# Shaping an antibody interface against a DUF86 protein

The target is a DUF86 domain-containing protein from Bacteroidota, possibly represented here by a single domain. Its binding site spans helical surfaces and adjoining loops, mixing hydrophobic, polar and charged side chains.

Target sequence: MKRNLGDRERLLHILEAIENIESFLESIDFDEFIGSKLHRAATERQLEIIGEATAAISDELKAKYAEVEWQPIKRFRNIIVHEYFGISIQILWGVVQKELPILKAQIQQIIKDLN

Starting antibody Fv: VH: QVQLQESGPGLVKPSETLSLTCTVSGGSNSGLYLFYGWIRQPPGKGLEWIGSILDSNVPSYNPSLKSRVTISVDTSKNQFSLKMNSMTAADTAVYYCAREEVDLDSDDGDGPTIDGYYWGQGTLVTVSS VL: QSALTQPPSVSGAPGQRVAISCTGSSANIGARNPAHWYQQLPRTAPKLLIYGNNKRPSGVPDRFSGSQSGTSASLVITGLQPEDEADYFCQSYDSSLNAKVFGTGTKVTVL

The two are predicted to dock like this:
């Protein structure tokens, strides 16, 4: 019970960050994303939150749900910090459009199981 | 070792559509971001980037060509393709396919590394009436 | 006007040092977009020589080095050898064009 309370809070932070990105980009296509430092910076900040929260999840929970990528922090940092434009923006969009929906579904299922 | 081979017609009539395929053999996909690109070089001239696509199906195009270019990837066949509409004599060039392998999980301390960057040998496409 | 400008040619004797400039702008190299360098031997595809301004892929000799300052990049070849005779292109990303851009190219001649 006590271990799950800390993990549950972190899972909720991850879910909230994903939902924030979805809201920020709801009406934004890739051409607009390339041209908007504001939307990219907002998205990048939410990825940092996801990376911090996943790193803080207990080893017990990570082992139980081993199919989830719990250590995206280095990968996300490399996208954000090393601004190889053209590579980074295309990868960032791919994370948002292709990877985050998978993570969201996994996180929602784990939250449900902890109830 | 990764090898790339372009295939498609070497001669295209004006206003018609160019269709090229690149077949990739070898290489590892685990833990890497894979960019599949097309670059062209008119005879005796410099290089022009046409576009690239992530293996996750996220394309990016040179805006000067975007209205007539489509790049597709079929990871199940280890192939990617270029379609370019409305060809003109100015499009006569050697067309190269390329695969760029980017490691975002590298511990080298300076960020991403390019673990591999491979080009096909190129195919000359002539646009002639 | 090309987004990245290089001298059309440079030459050196075997063993000498040559440098190739790549002059960009605030929209590309000056916007913190790294410079990459490619070697193209006659009738062959380009080969990546330097990436991320100054990093060498595996298999590239350490006599090739790159640097960036302000809006420009430089490729340096020390100990010039006959097999270094080729065309050299820089490449960066241009934030105003939203495209990868290649330099105008430099032919290196070994005397």
């Amino acid at each position: 019970m006590k271990r799950n309370l800390g993990d549950r809070e972190r899972l909720l932070h991850i879910l909230e960050a994903i939902e924030n990105i979805e809201s920020f980009l709801e009406s934004i296509d890739f051409d607009e994303f390339i041209g908007s430092k504001l939307h990219r910076a907002a998205t990048e900040r939410q990825l940092e939150i996801i990376g911090e929260a996943t790193a803080a999840i207990s080893d017990e929970l990570k082992a139980k749900y081993a199919e989830v990528e719990w250590q995206p922090i280095k990968r996300f940092r490399n996208i954000i910090v090393h601004e190889y434009f053209g590579i980074s923006i295309q990868i960032l969009w791919g994370v948002v459009q292709k990877e985050l929906p998978i993570l969201k579904a996994q996180i929602q299922q784990i939250i449900k199981d902890l109830n | 070792q990764v090898q790339l081979q372009e295939s498609g017609p070497g001669l295209v009539k004006p206003s018609e559509t160019l269709s090229l395929t690149c077949t990739v053999s070898g290489g590892s996909n685990s833990g890497l971001y894979l960019f599949y690109g097309w670059i062209r070089q008119p005879p005796g001239k410099g290089l022009e980037w046409i576009g690239s696509i992530l293996d996750s199906n996220v394309p990016s195009y040179n805006p000067s060509l975007k209205s007539r270019v489509t790049i597709s990837v079929d990871t199940s066949k280890n192939q990617f393709s270029l379609k370019m509409n409305s060809m003109t004599a100015a499009d006569t060039a050697v067309y190269y396919c390329a695969r760029e392998e980017v490691d975002l999980d590298s511990d080298d301390g300076d960020g991403p590394t390019i673990d591999g960057y491979y080009w096909g040998q190129g195919t000359l496409v002539t646009v002639s009436s | 006007q090309s987004a990245l400008t290089q001298p059309p040619s440079v030459s050196g004797a075997p063993g000498q040092r040559v440098a190739i400039s790549c002059t960009g702008s605030s929209a590309n190299i000056g916007a913190r977009n790294p410079a990459h360098w490619y070697q193209q031997l006659p009738r062959t595809a380009p080969k990546l020589l330097i990436y991320g301004n100054n990093k060498r892929p595996s298999g590239v000799p350490d006599r090739f080095s790159g640097s960036q300052s302000g809006t420009s990049a430089s490729l340096v070849i020390t100990g010039l050898q006959p097999e270094d005779e080729a065309d050299y292109f820089c490449q960066s990303y241009d934030s105003s064009l939203n495209a990868k851009v290649f330099g105008t190219g430099t032919k290196v001649t070994v005397l």

All structures and outcomes here are predictions from a model, with no assay behind them. Numbering runs sequentially along each chain. Antibody residues are marked VH or VL, and unmarked residues belong to the target. Each variant is compared with the parent sequence, the best design so far.

## 1. VH 58 and 59, VL 100

The first variant has isoleucine in place of VH Val58, alanine in place of VH Pro59 and asparagine in place of VL Lys100. By the model it is more likely to bind, and it becomes the parent sequence. In CDR-H2, the larger isoleucine reaches Phe30 while keeping Trp93 and a backbone hydrogen bond to Gln90. The asparagine, unlike the lysine, rests against Phe85 and hydrogen-bonds to its backbone. Either gain could contribute.

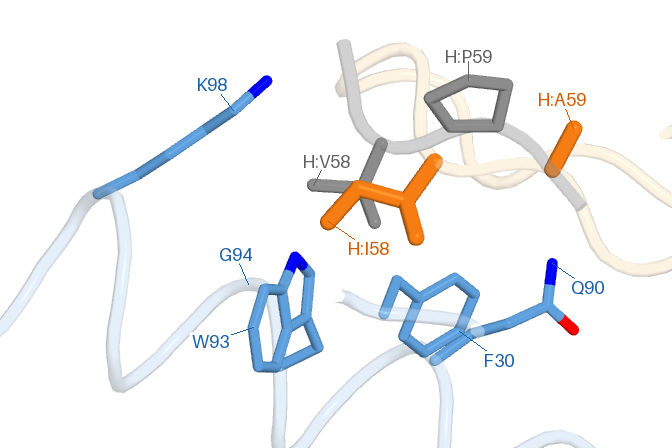
Isoleucine at VH 58 and alanine at VH 59 near Phe30, Gln90 and Trp93, with old side chains gray, new ones orange and target residues blue. Each close-up shows one of several predicted models, with close polar atoms joined by dashes; the discussion ignores those that don't recur across predictions.

## 2. VH 33 and 111, VL 51

Glutamate in place of VH Tyr33, proline in place of VH Gly111 and asparagine in place of VL Tyr51 make predicted binding far less likely. The glutamate pairs with Arg75 but gives up Ile91 and sits near the similarly charged Glu99. The glycine's backbone bond to Asn78 disappears, as does VL Tyr51's packing against Tyr84 and Phe85, and the antibody repositions.

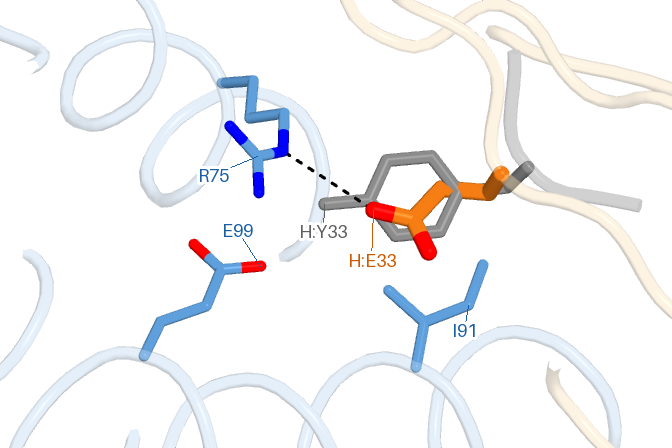
Glutamate at VH 33, with Arg75, Ile91 and Glu99.

## 3. VH 57, VL 31

With aspartate in place of VH Asn57 and glutamate in place of VL Ala31, the model rates binding more likely, and both changes are carried forward. The previously unengaged VH 57 forms a salt bridge with Lys98, as does nearby VH Asp55, suggesting that this lysine favors an acidic CDR-H2. The glutamate only grazes His82, although neighboring VL Arg32 gains a bridge to Glu44.

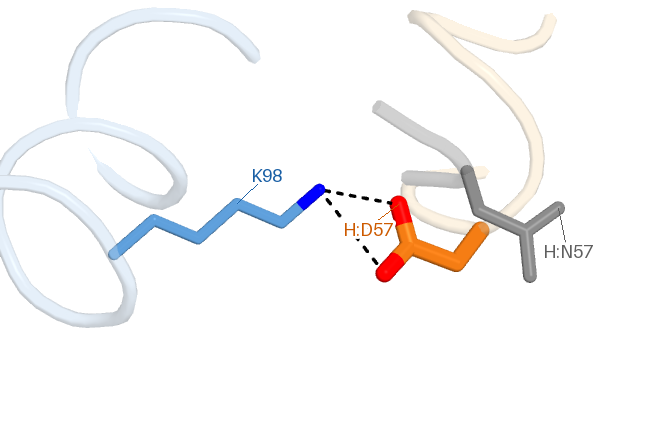
Aspartate at VH 57 beside Lys98.

## 4. VH 32, 54 and 100, VL 57

This variant has arginine in place of VH Leu32, tyrosine in place of VH Leu54, lysine in place of VH Glu100 and arginine in place of VL Pro57. It is more likely to bind, by the model, and becomes the parent sequence. VH Arg32 bridges Glu69 and Glu99, which the leucine never engaged, despite lying near Arg75. The tyrosine keeps Gln90 and Ile91 covered, the lysine still touches Phe85, and VL Arg57 stays off the target. The new charge pairing is a plausible, unisolated cause.

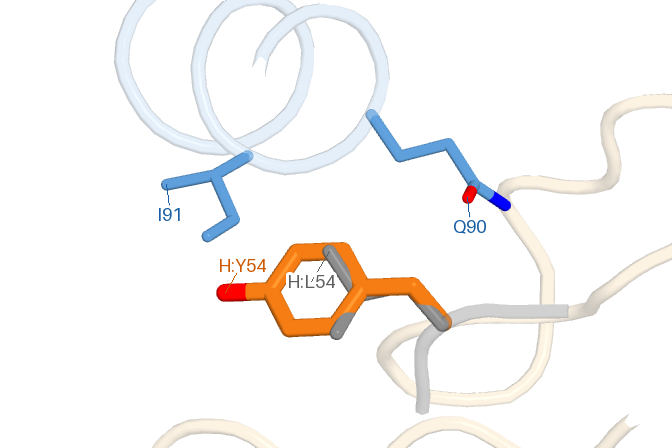
Tyrosine at VH 54, with Gln90 and Ile91.

## 5. VH 32, 58 and 104

Lysine in place of VH Arg32, threonine in place of VH Ile58 and tryptophan in place of VH Leu104 lower the modelled likelihood of binding. The lysine keeps the charge but not the salt bridges, and the threonine loses Lys98. In CDR-H3, tryptophan reaches Ile87 but gives up Arg75 and the backbone bond to Asn78, so its bulk may disturb the loop.

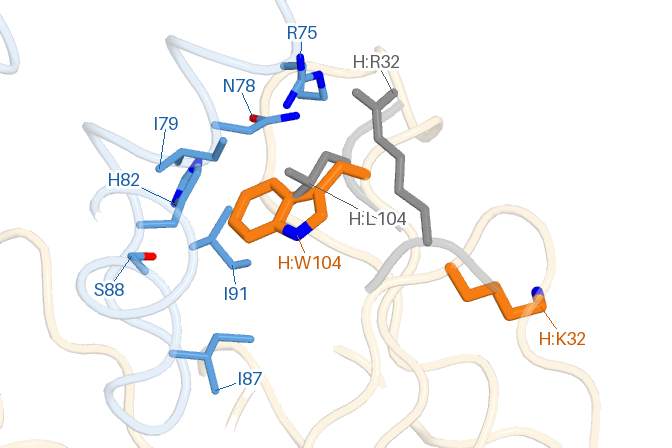
Tryptophan at VH 104 and lysine at VH 32, with Arg75, Asn78, Ile79, Ile87 and Ile91.

## 6. VH 102 and 106, VL 31 and 32

Here proline stands in place of VH Val102, glycine in place of VH Ser106, aspartate in place of VL Glu31 and asparagine in place of VL Arg32. The model finds binding far less likely. The valine's contact with Ile87, the serine's bonds to Asn78 and the arginine's links to Glu44, Ile80 and Glu83 all vanish as the antibody resettles. A new bridge from the aspartate to Lys37 apparently cannot compensate.

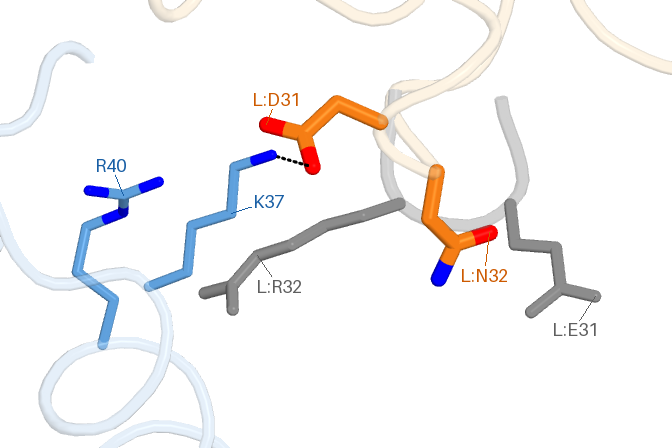
Asparagine at VL 32 and aspartate at VL 31 near Lys37 and Arg40, with the old binder overlaid on the new pose.

## 7. VH 35, 52 and 107

A variant with leucine in place of VH Phe35, glutamate in place of VH Ser52 and lysine in place of VH Asp107 is much less likely to bind, by the model. The leucine keeps Gln90 and Ile91 but trades Ile87 for Ser88. The glutamate preserves a backbone bond to Gln90, whereas VH Ile58 loses its own as the binding orientation alters. VH 107 was scarcely involved, so disruption around Gln90 seems the likelier cause.

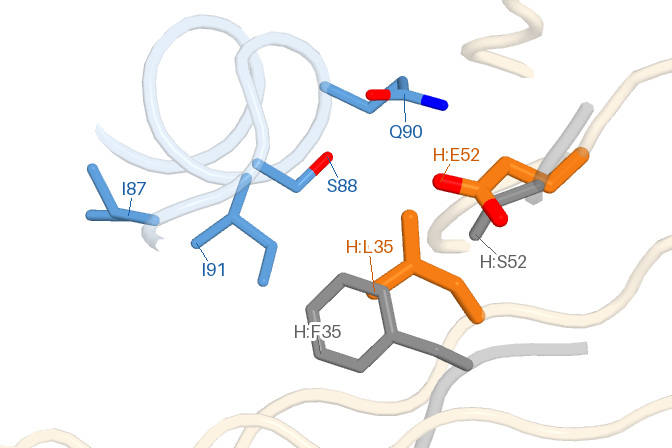
Leucine at VH 35 and glutamate at VH 52, with Ile87, Ser88, Gln90 and Ile91.

## 8. VH 106, VL 51

Given proline in place of VH Ser106 and lysine in place of VL Tyr51, predicted binding becomes less likely. Proline has neither a hydroxyl nor a backbone NH, and the serine's bonds to Asn78 are lost. The lysine fails to replace the framework tyrosine's ring against Tyr84 and Phe85. New salt bridges to Lys74 and Lys37 seem insufficient compensation.

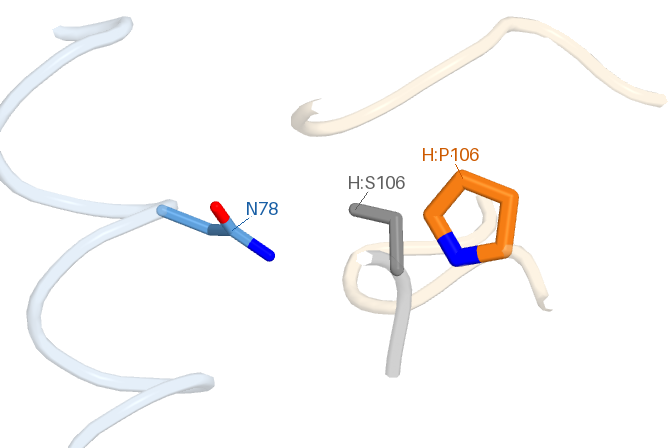
Proline at VH 106 near Asn78.

## 9. VH 54 and 57

Aspartate in place of VH Tyr54, with asparagine in place of VH Asp57, leaves the antibody less likely to bind, by the model. The short, charged aspartate loses Ile91 and only brushes Gln90, while the neutral asparagine cannot bridge Lys98. Acidity in CDR-H2 thus appears useful facing the lysine, but not over the hydrophobic patch.

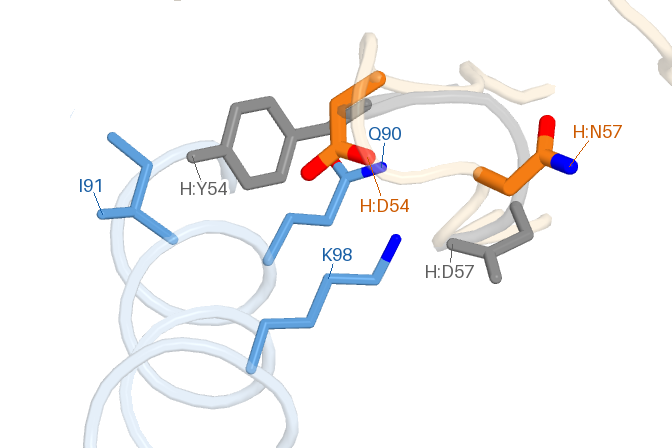
Aspartate at VH 54 and asparagine at VH 57, with Gln90, Ile91 and Lys98.

## 10. VH 54 and 58

With glycine in place of VH Tyr54 and leucine in place of VH Ile58, the modelled chance of binding falls sharply. Glycine has no side chain to cover Gln90 and Ile91. Leucine, branched differently from isoleucine, retains Phe30, Trp93 and the backbone bond but no longer lies against Gln90 or Lys98. Together they probably leave Gln90 poorly enclosed.

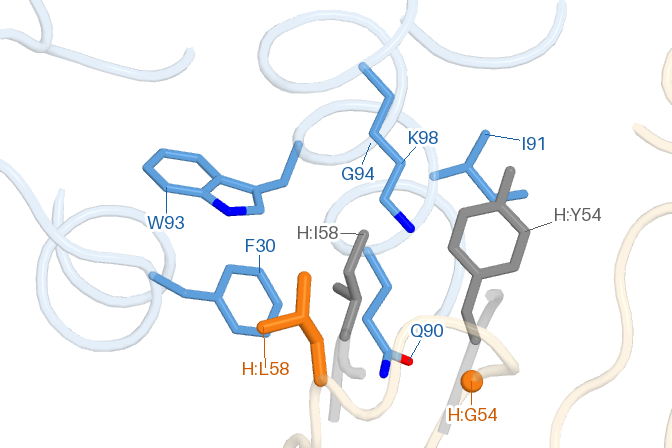
Leucine at VH 58 and glycine at VH 54, with Phe30, Gln90, Ile91, Trp93 and Lys98.

## 11. VH 110, VL 93

Asparagine in place of VH Asp110 and glutamate in place of VL Tyr93 give a variant the model considers less likely to bind. Backbone bonds from VH 110 to Asn78 and Tyr84 disappear. In CDR-L3, a ring resting against Glu83 becomes a negative charge beside it, which is presumably repulsive.

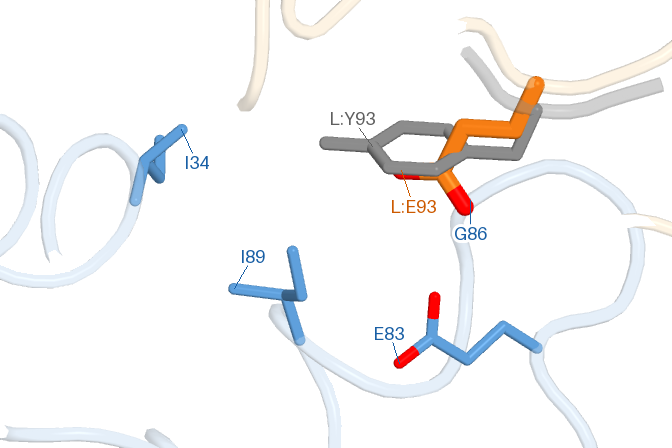
Glutamate at VL 93, with Glu83 and Gly86.

## 12. VH 59 and 107

Glutamine in place of VH Ala59 and tyrosine in place of VH Asp107 leave the predicted likelihood of binding about the same, and the parent sequence stays. Both positions only skim the target before and after, which may explain the tolerance, although some contacts with Arg77, Asn78 and Lys98 lapse elsewhere.

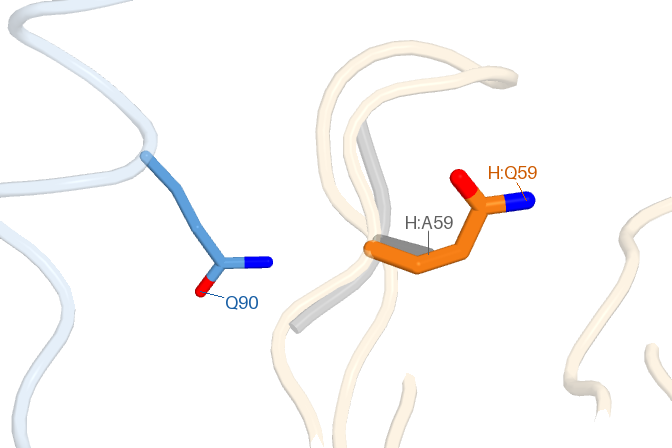
Glutamine at VH 59 near Gln90.

## 13. VH 33, 59 and 109, VL 34

This variant has arginine in place of VH Tyr33, valine in place of VH Ala59, glutamate in place of VH Gly109 and alanine in place of VL Pro34. By the model it is about as likely to bind, and is not adopted. The arginine gives up Ile91 and the bond to Arg75 but takes over Glu99 as VH Arg32 loses its bridges. VH 109 loses backbone bonds to Asn78 and His82, while the alanine keeps Tyr84 and gains one to Glu83. Gains and losses may cancel.

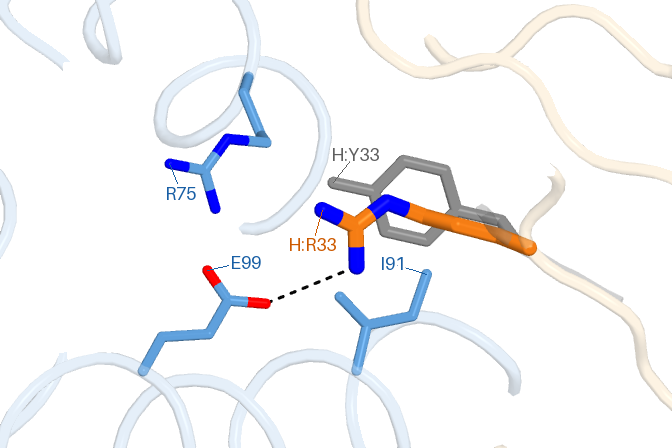
Arginine at VH 33, with Arg75, Ile91 and Glu99.

## 14. VH 60, 104 and 112, VL 95

Lysine in place of both VH Ser60 and VH Leu104, arginine in place of VH Pro112 and leucine in place of VL Ser95 make modelled binding less likely. VH Lys60 adds contacts with Ile34 and Ile89, and VL 95 remains peripheral. However, VH 104 leaves Ile79 and Ile91, and VH 112 exchanges Tyr84 and Ile87 for Asn78 and Ile79. Charged side chains probably suit this hydrophobic surface poorly.

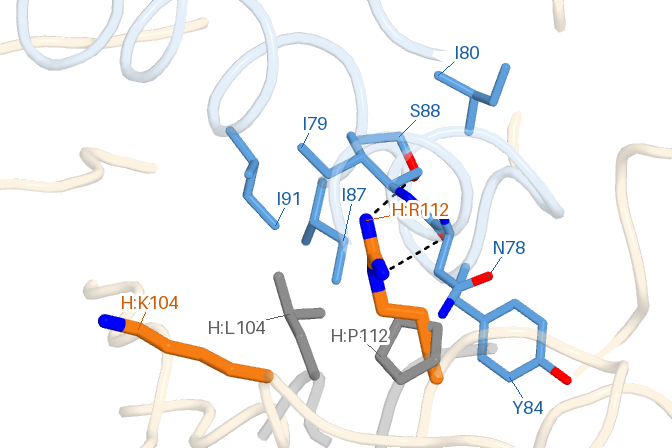
Arginine at VH 112 and lysine at VH 104, with Asn78, Ile79, Tyr84, Ile87 and Ile91.

## 15. VH 58 and 104, VL 100

With tryptophan in place of VH Ile58, histidine in place of VH Leu104 and glutamine in place of VL Asn100, binding is far less likely, by the model. The tryptophan spreads onto Gly94 and Gln97 but stops packing against Gln90. The histidine loses Ile91 and the backbone bond to Asn78. Since glutamine preserves the Phe85 interactions, the VH changes are the likelier cause.

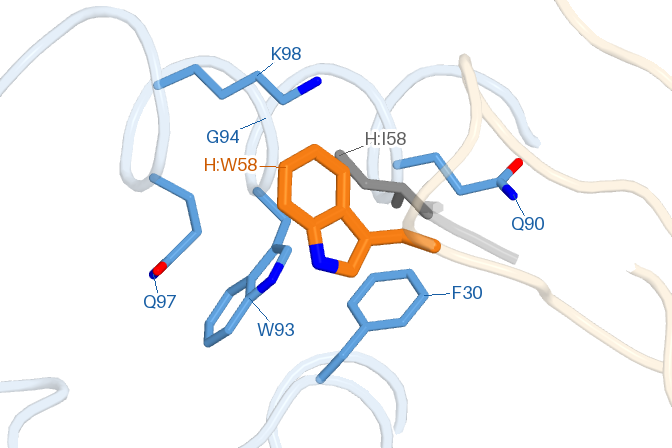
Tryptophan at VH 58, with Phe30, Gln90, Trp93, Gly94, Gln97 and Lys98.

## 16. VH 33 and 111

Threonine in place of VH Tyr33 and aspartate in place of VH Gly111 reduce the predicted chance of binding. The threonine, probably too short, reaches neither Arg75 nor Ile91, and adjacent VH Arg32 loses its bridges. The aspartate bonds to Tyr84 but, like proline earlier, forfeits the Asn78 backbone bond, which may depend on glycine's flexibility.

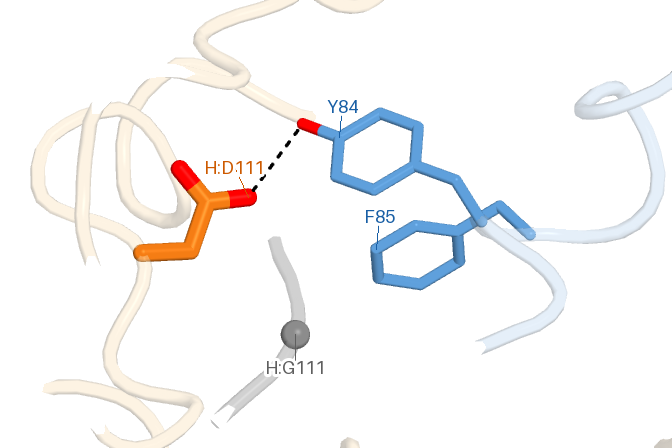
Aspartate at VH 111 near Tyr84 and Phe85, with the old binder overlaid on the new pose.

## What the target favors

The best design is variant 4, which includes the changes from variants 1 and 3. By the model it is far more likely to bind than the starting antibody, and its interface is confidently predicted.

Final sequence: VH: QVQLQESGPGLVKPSETLSLTCTVSGGSNSGRYLFYGWIRQPPGKGLEWIGSIYDSDIASYNPSLKSRVTISVDTSKNQFSLKMNSMTAADTAVYYCARKEVDLDSDDGDGPTIDGYYWGQGTLVTVSS VL: QSALTQPPSVSGAPGQRVAISCTGSSANIGERNPAHWYQQLPRTAPKLLIYGNNKRRSGVPDRFSGSQSGTSASLVITGLQPEDEADYFCQSYDSSLNANVFGTGTKVTVL

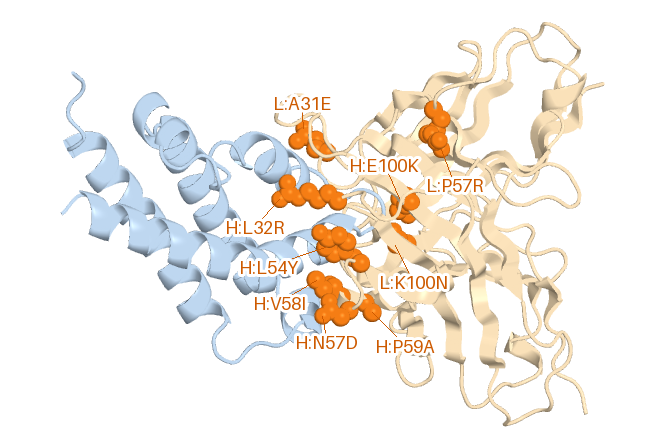
The final complex, with the target pale blue, the binder pale orange and side chains that differ from the start as orange spheres.

Because changes came in groups, preferences at single positions remain inferences. Around Gln90 and Ile91, the predictions favor phenylalanine at VH 35, tyrosine or leucine at VH 54 and isoleucine at VH 58. They favor leucine at VH 104 against Ile79 and Ile91, and a CDR-H3 that hydrogen-bonds to Asn78, with serine at VH 106 and glycine at VH 111. Tyr84 and Phe85 appear to want the ring of VL Tyr51, with an amide at VL 100 bonding to the Phe85 backbone.

The favored charges are aspartates at VH 55 and 57 for Lys98, arginine at VH 32 or 33 for Glu99, and arginine at VL 32 for Glu44. VH 59 tolerates variety. The predictions argue against placing acids beside Glu83 or Glu99, putting charges on the hydrophobic patches, stripping side-chain bulk from VH 33 or 54, and introducing tryptophan at VH 58 or 104.